# Designing a nanobody against the head-to-tail stopper

The target is the head-to-tail stopper from Caudoviricetes: MSGSMRLHNPGQFEQVFDTAGHVLAGGESRVVTETDDYTDTLISRGVILSSPAEPSLIARRKKTTPQAGTTEGN

The starting nanobody, numbered sequentially along its chain, is: QVQLQESGGGLVQPGGSLRLSCAASGDTSSINLMGWYRQSPGKQRELVATITSIGGTSHVYSVKGRFTISRENAKNAWYLQMNSLKPEDTGVYYCHAQSDFRPRSWGQGTQVTVSS

Predicted starting complex, target first:
Amino acid sequence: MSGSMRLHNPGQFEQVFDTAGHVLAGGESRVVTETDDYTDTLISRGVILSSPAEPSLIARRKKTTPQAGTTEGN
Amino acid sequence: QVQLQESGGGLVQPGGSLRLSCAASGDTSSINLMGWYRQSPGKQRELVATITSIGGTSHVYSVKGRFTISRENAKNAWYLQMNSLKPEDTGVYYCHAQSDFRPRSWGQGTQVTVSS
Repeated sequence: MSGSMRLHNPGQFEQVFDTAGHVLAGGESRVVTETDDYTDTLISRGVILSSPAEPSLIARRKKTTPQAGTTEGN
Repeated sequence: QVQLQESGGGLVQPGGSLRLSCAASGDTSSINLMGWYRQSPGKQRELVATITSIGGTSHVYSVKGRFTISRENAKNAWYLQMNSLKPEDTGVYYCHAQSDFRPRSWGQGTQVTVSS
């Protein structure tokens, strides 16, 4: 997905949100550029919420990212 | 609620191996992520490896290639195979489990000491 995604933990308990072990505290939000399959399952179950994080001012500049933005490990 | 019990720690020489086990009981059908953490003297608890219910695994860089997290399919048991142990691996190792919408569960820890 082009741009960044904002993940939010709406619950009161911290949650590990990806296979790498990154943690969102209760009520915490974090901007990420990729999710893994486990993150996606948490989103689908409503444990973690996602929303677009791309600022509208940056989007006005329309930084065209060619398909080279598929760099591995990111 | 989930209860976790670690075993398999001990004293080994550098280059040696240990296999840690974590047995889970209670409401184990809801566990969707398991992890091993460790705490060295004077340091905070740090992640070592994770495994998810959908089969993904991850190991932190310092243990990659030496440690392997795994799951026993027919049991509520998870393992950490530790090979090529180094003194830096010394610490208390904790099993950790996560279920949706619940507090993370922790075992009591098992001591691993790597000393020449």

All structures and binding outcomes here come from computed models, not measurements.

## Asn32Ile

What is your opinion: does Asn32Ile, in the binder's CDR1, bind more poorly or more strongly than the starting design, our template? More poorly, by prediction. Asn32 rests against target Tyr38, but with isoleucine the binder has no reliable placement. This position may prefer a smaller or polar side chain.

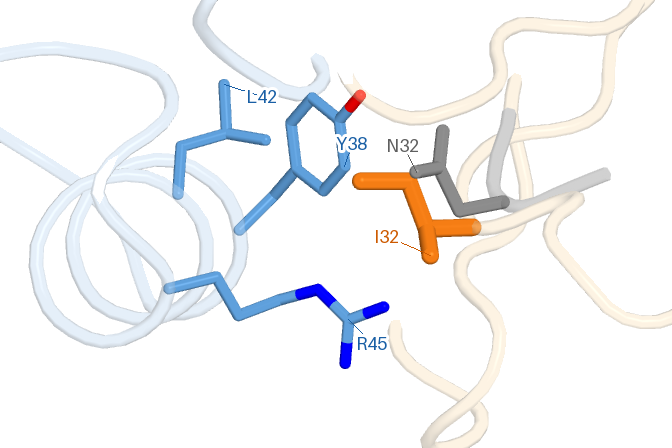
Asn32Ile near target Tyr38, Leu42 and Arg45, with the old side chain gray, the new one orange and target residues blue. Only one of the repeated predictions is pictured each time, with dashes for its possible hydrogen bonds; the text counts only contacts that most of the models share.

## Pro103Thr

Is Pro103Thr, in CDR3, an improvement or a regression? A large predicted regression. Proline lies against target Phe13, and with threonine the docking becomes uncertain. Proline's ring may both suit the aromatic surface and hold the loop in shape.

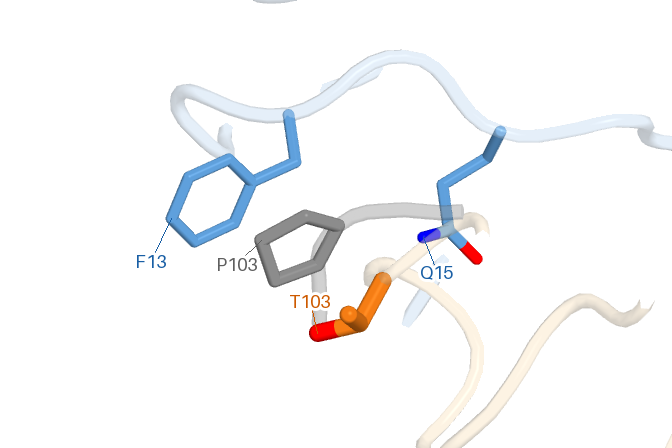
Pro103Thr, laid onto the template's pose, near target Phe13 and Gln15.

## Gly56Arg

If Gly56Arg, in CDR2, were the only difference, would binding stay the same? No, it is predicted to increase. Glycine just grazes target Thr19, while arginine also brushes Asp36 and Asp37; binder Ile54 loses its contact with Asp37. A positive charge plausibly suits these acidic residues. This design becomes the template.

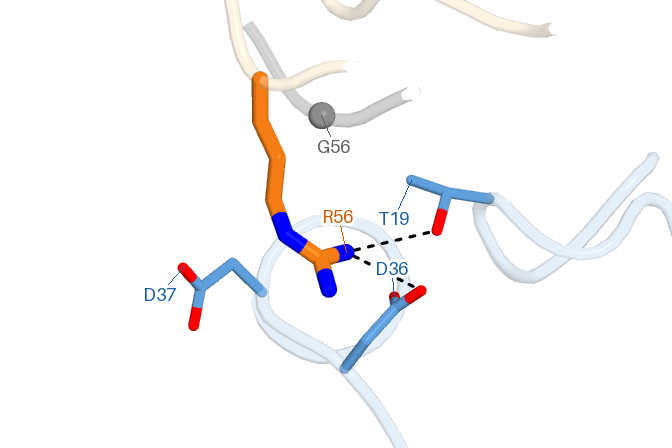
Gly56Arg near target Thr19, Asp36 and Asp37.

## Asn32Thr

How does Asn32Thr, in CDR1, compare with the new template? It probably outperforms it by a wide margin. Both residues pack against target Tyr38 and hydrogen-bond to it, so those contacts do not explain the gain. Threonine may fit more neatly while keeping the polar group that isoleucine lacks. The template now carries Gly56Arg and Asn32Thr.

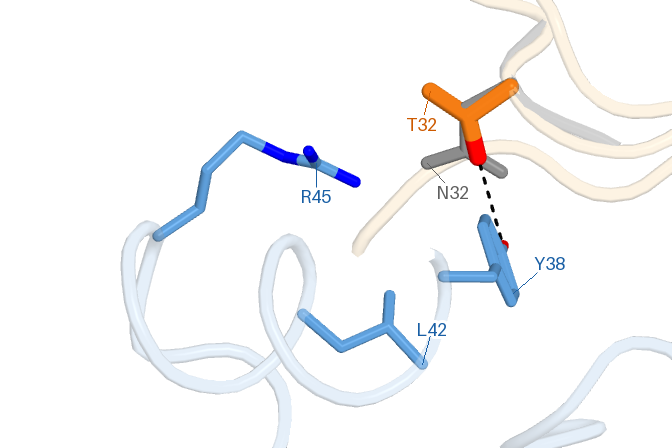
Asn32Thr near target Tyr38, Leu42 and Arg45.

## Phe101Val

What does Phe101Val, in CDR3, do to affinity? Predicted affinity falls sharply. Phenylalanine covers target Gly46 and Val47, whereas valine only skims Phe13, apparently too short to fill that space. Target Gln15 gains a hydrogen bond from binder Gln98 but loses one from the Arg102 backbone.

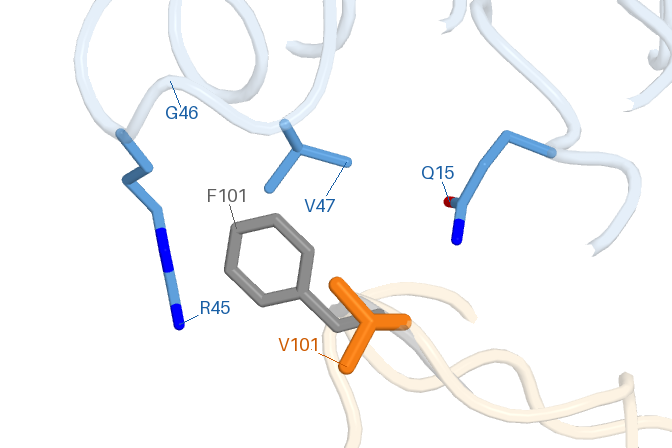
Phe101Val near target Gln15, Arg45, Gly46 and Val47.

## Leu33Asn

Would you rate Leu33Asn, in CDR1, positive, negative or null for affinity? Strongly negative, the model suggests. Leucine nestles against target Val16 and Tyr38, and asparagine yields no dependable complex. A polar amide is probably a poor match for this hydrophobic patch.

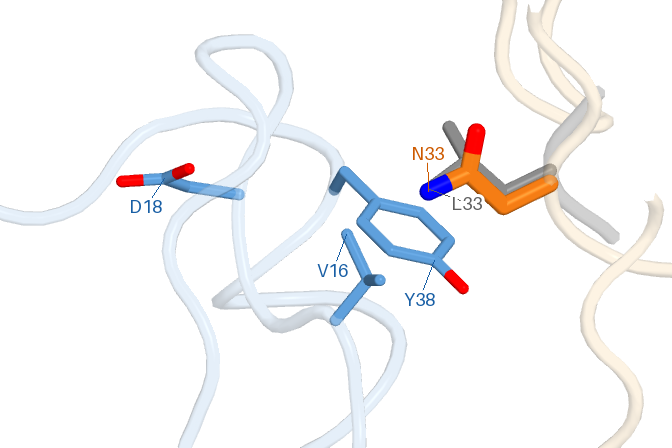
Leu33Asn near target Val16, Asp18 and Tyr38.

## Arg104Lys

A colleague asks whether Arg104Lys, in CDR3, binds more poorly or more strongly than the template; what would you say? Much more poorly, in the prediction. Like arginine, lysine packs against target Glu14 and Val16 and forms a salt bridge with Glu14. The contacts leave the loss unexplained, though arginine's broad, flat tip may matter beyond its charge.

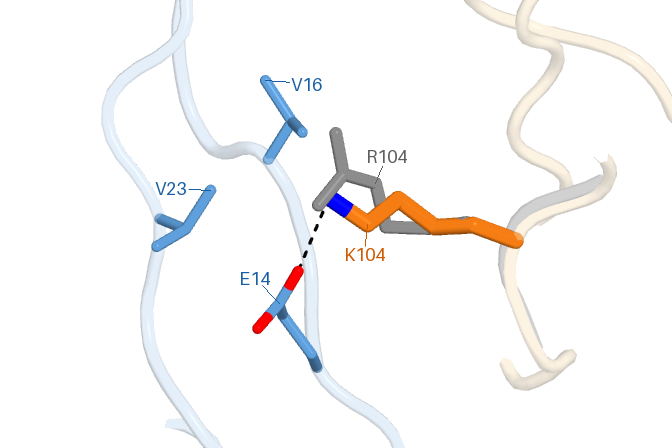
Arg104Lys near target Glu14, Val16 and Val23.

## Ser99His

Does Ser99His, in CDR3, improve binding or set it back? It is a large computed setback. Either residue only grazes target Gln15, but other binder residues suffer: Leu33 leaves target Val16, and Gln98 loses its packing on Gln15 and its hydrogen bond to Tyr38. The bulkier ring may distort the loop.

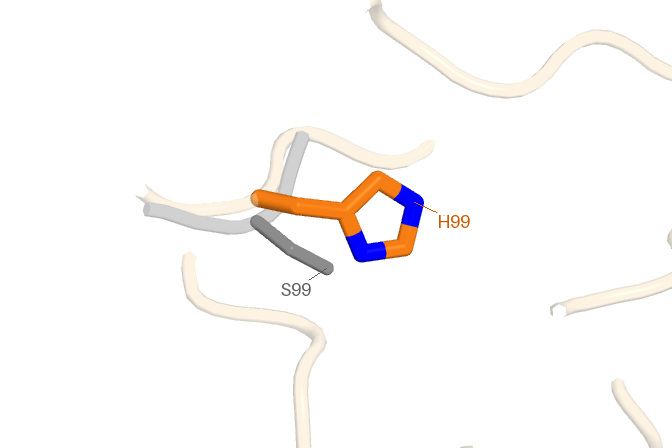
Ser99His, with no target residue close enough to be drawn.

## Leu33Phe

With Leu33Phe as the sole change, in CDR1, would binding hold steady? No, it is expected to drop steeply. Phenylalanine keeps leucine's contacts with target Val16 and Tyr38 and adds Thr19. Binder Thr52 also meets Thr19, but framework Leu47 loses target Ala20. The larger ring may shift how the binder sits, so extra contact need not mean a better fit.

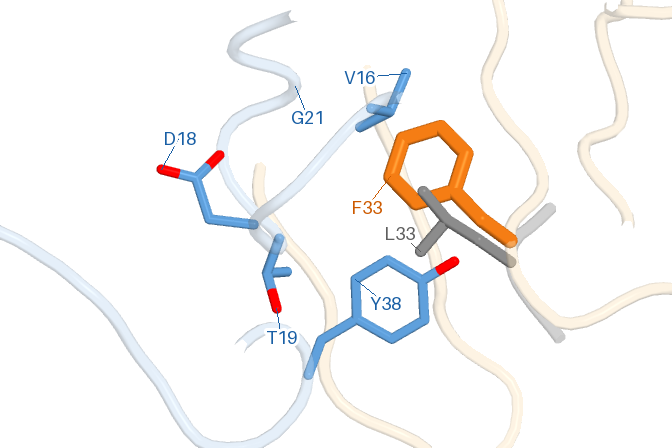
Leu33Phe near target Val16, Asp18, Thr19, Gly21 and Tyr38.

## Ser99Asn

How does Ser99Asn, in CDR3, measure up to the template? It probably underperforms it. Asparagine, like serine, makes only glancing contact with target Gln15, so the interface offers no clear explanation. Taken with histidine, it suggests that the loop prefers a small residue here.

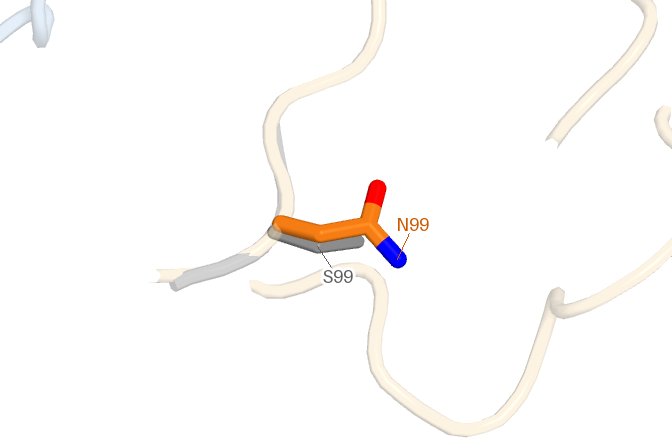
Ser99Asn, with no target residue near enough to show.

## Pro103Phe

What effect does Pro103Phe, in CDR3, have on affinity? Modelled affinity decreases greatly. Phenylalanine still rests on target Phe13, but binder Thr52 loses target Tyr38 and binder Asp100 loses Val47. Binder Arg102 trades its backbone hydrogen bond to Gln15 for packing. Touching Phe13 seems insufficient without proline's hold on the backbone.

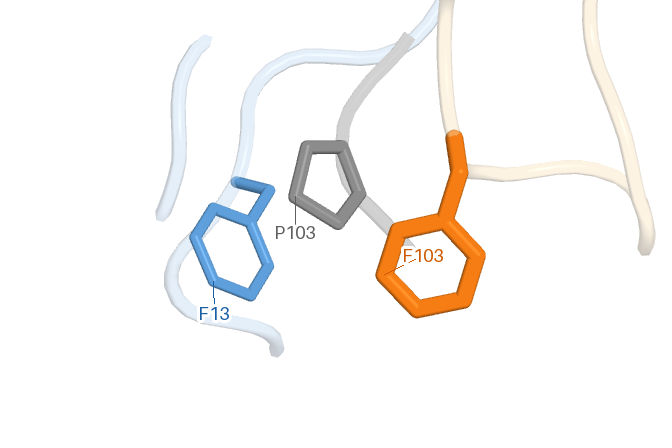
Pro103Phe beside target Phe13.

## Thr52Glu

Is Thr52Glu, in CDR2, positive, negative or null for affinity? Very negative, according to the prediction. Glutamate keeps threonine's contact with target Tyr38, but binder Thr32 stops packing there and binder Thr50 loses its hydrogen bond to the Thr19 backbone. Target Gln15 switches its hydrogen bond from the binder's Arg102 backbone to that of Ser99. A longer, negative side chain may crowd this rather acidic region.

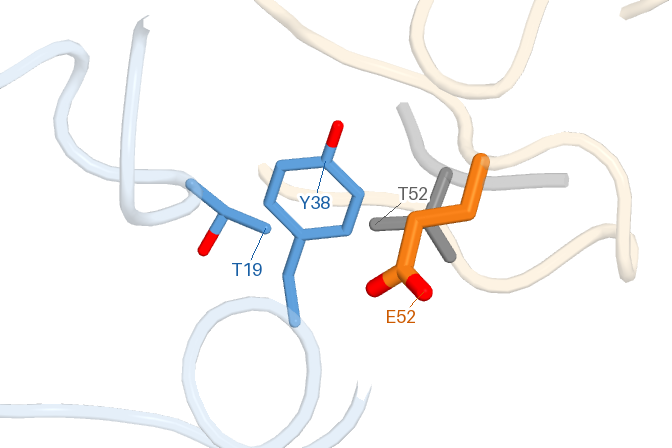
Thr52Glu near target Thr19 and Tyr38.

## Leu33Lys

In your view, does Leu33Lys, in CDR1, bind more poorly or more strongly than the template? Far more poorly, as modelled. Where leucine packs against target Val16 and Tyr38, lysine leaves the binder's position unresolved. Burying a charge is probably costly, and the three substitutions together suggest that this site needs both leucine's hydrophobicity and its size.

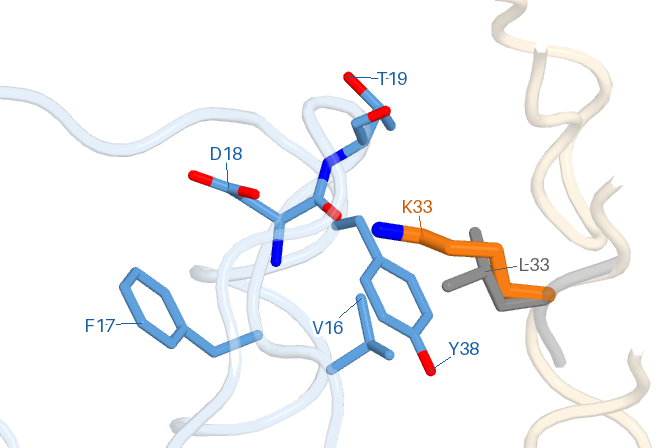
Leu33Lys, laid onto the template's pose, near target Val16, Phe17, Asp18, Thr19 and Tyr38.

## Phe101Leu

Is Phe101Leu, in CDR3, a step forward or back for binding? A predicted step back. Leucine keeps phenylalanine's contact with target Val47 but loses Gly46, and its backbone takes over the hydrogen bond to Gln15 from binder Arg102. It costs less than valine does, which suggests that this patch rewards broad hydrophobic coverage.

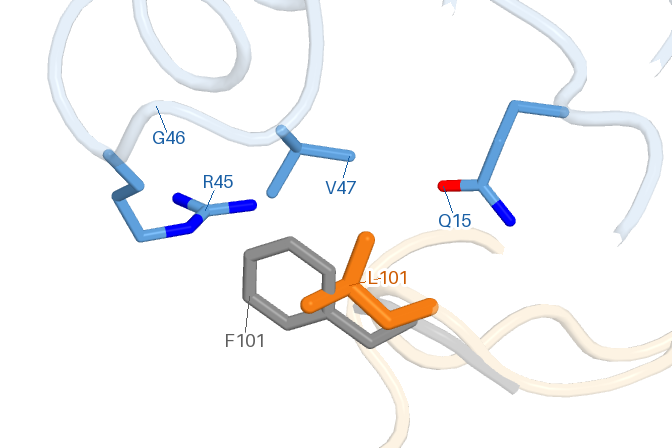
Phe101Leu near target Gln15, Arg45, Gly46 and Val47.

## Arg102Val

If only Arg102Val, in CDR3, set a design apart, would binding remain the same? Yes, roughly, by prediction. Arginine hydrogen-bonds to target Gln15 through its backbone, while valine merely brushes Phe13 and Gln15. Neither that bond nor the charge appears essential. The template keeps arginine.

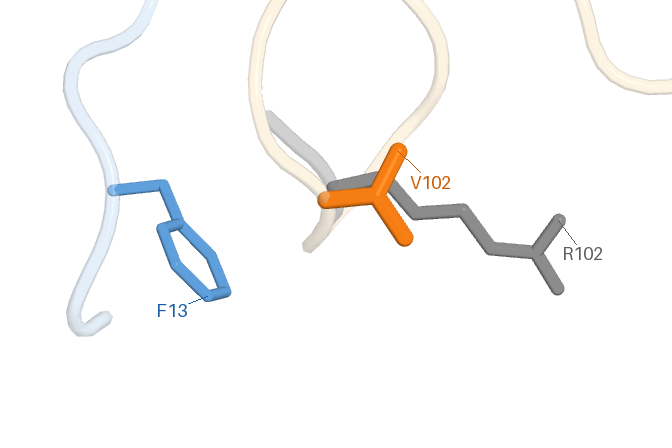
Arg102Val beside target Phe13.

## Pro103Thr on the current template

How does Pro103Thr fare in CDR3 now that Thr32 and Arg56 are present? It probably falls far short of the template. Once again, replacing the proline that meets target Phe13 leaves no trustworthy docking. The gains in the other loops do not appear to compensate.

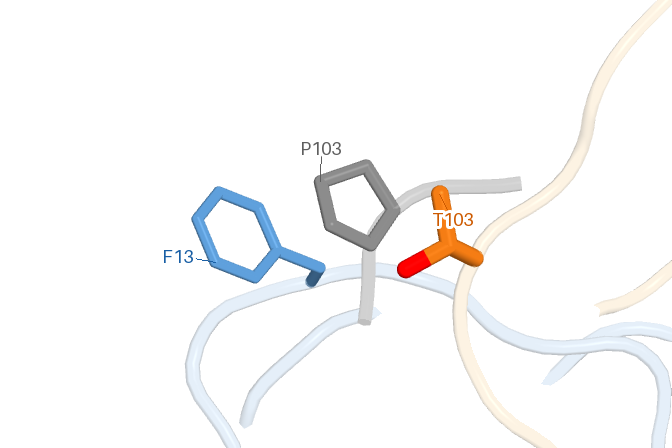
Pro103Thr beside target Phe13.

## Gln98Asn

How does Gln98Asn, in CDR3, affect affinity? Computed affinity decreases sharply. Asparagine preserves the hydrogen bonds to target Tyr38 and the Val16 backbone, and still packs on Val16, but no longer lies against Gln15. The binder's Ser99 backbone gains a hydrogen bond to Gln15. Glutamine's extra carbon probably lets it span all three target residues comfortably.

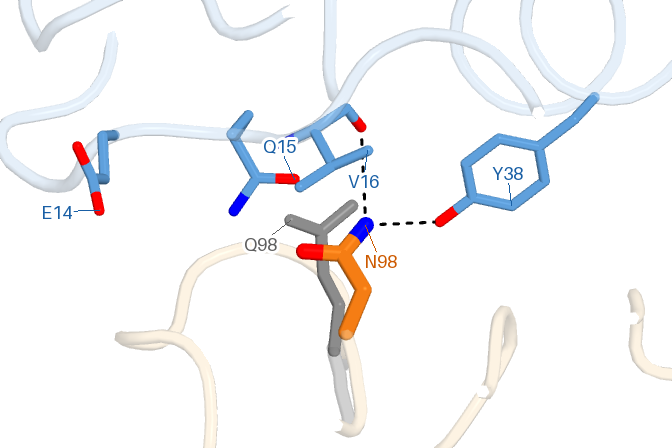
Gln98Asn near target Glu14, Gln15, Val16 and Tyr38.

## Arg102Ser

Would you call Arg102Ser, in CDR3, positive, negative or null for affinity? Null, most likely, as the prediction barely moves. Serine retains the backbone hydrogen bond to target Gln15, again suggesting that arginine's side chain contributes little. The template is unchanged.

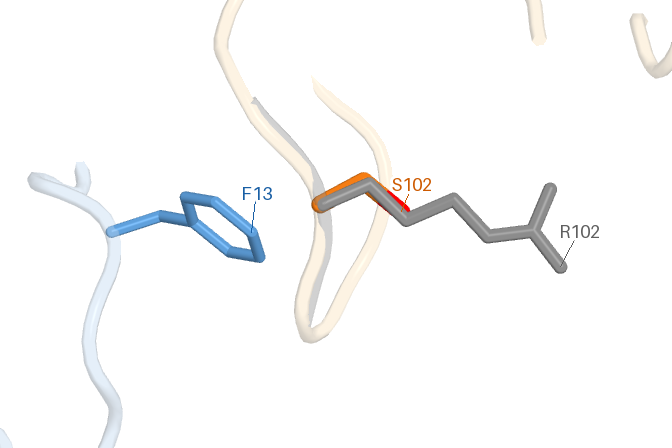
Arg102Ser beside target Phe13.

## Arg102Phe

What would you tell a colleague wondering whether Arg102Phe, in CDR3, binds more poorly or more strongly than the template? More poorly, the model says. The backbone hydrogen bond to target Gln15 survives, so the contacts do not account for the decline. Since valine and serine are tolerated, the rigid aromatic bulk may be the difficulty.

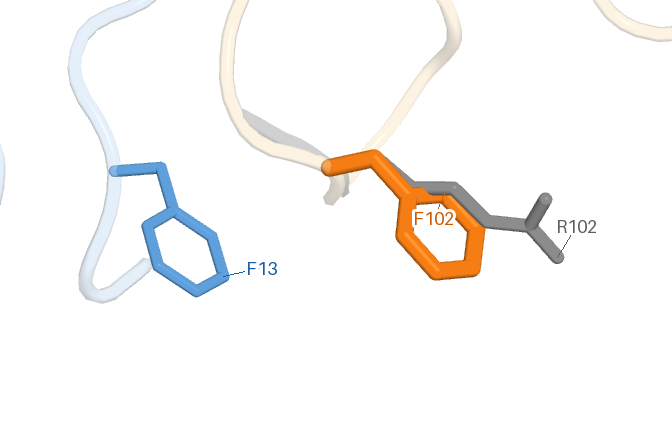
Arg102Phe beside target Phe13.

## What this target wants from a binder

The best design carries Asn32Thr and Gly56Arg: QVQLQESGGGLVQPGGSLRLSCAASGDTSSITLMGWYRQSPGKQRELVATITSIGRTSHVYSVKGRFTISRENAKNAWYLQMNSLKPEDTGVYYCHAQSDFRPRSWGQGTQVTVSS

It is predicted to bind far better than the starting nanobody, with a confidently modelled interface in which binder Arg56 packs against target Thr19 and forms a salt bridge with Asp37.

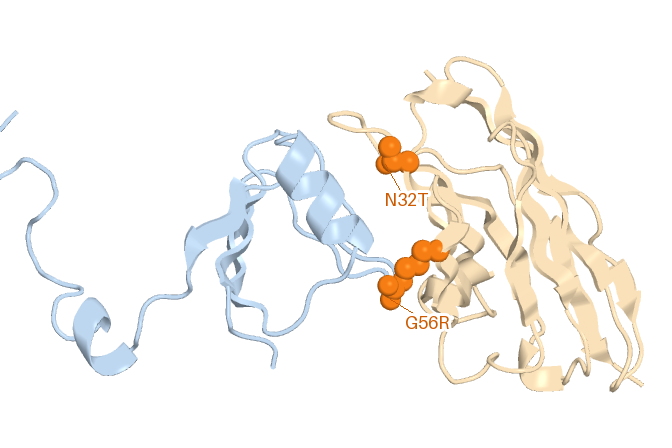
The whole final complex, with the target pale blue, the binder pale orange and the side chains that differ from the start as orange spheres.

Around target Tyr38 and Val16, the predictions favor a close fit: small, polar threonines at binder positions 32 and 52, leucine at 33, and glutamine at 98 for its reach and hydrogen bonds. Against target Gly46 and Val47 they favor phenylalanine at 101, and against Phe13, proline at 103. They favor arginines at 56 and 104, facing target Asp37 and Glu14.

Binder Asp100 pairs with target Arg45, Thr50 and Ser58 meet Thr19, and Leu47 meets Ala20, though none of these binder positions is varied here. Position 102 accepts arginine, valine or serine about equally.

The predictions argue against isoleucine at 32, polar, charged or aromatic replacements at 33, glutamate at 52, added bulk at 99 and phenylalanine at 102. They also discourage shortening 98 or 101, replacing Pro103, and treating lysine as equivalent to arginine at 104.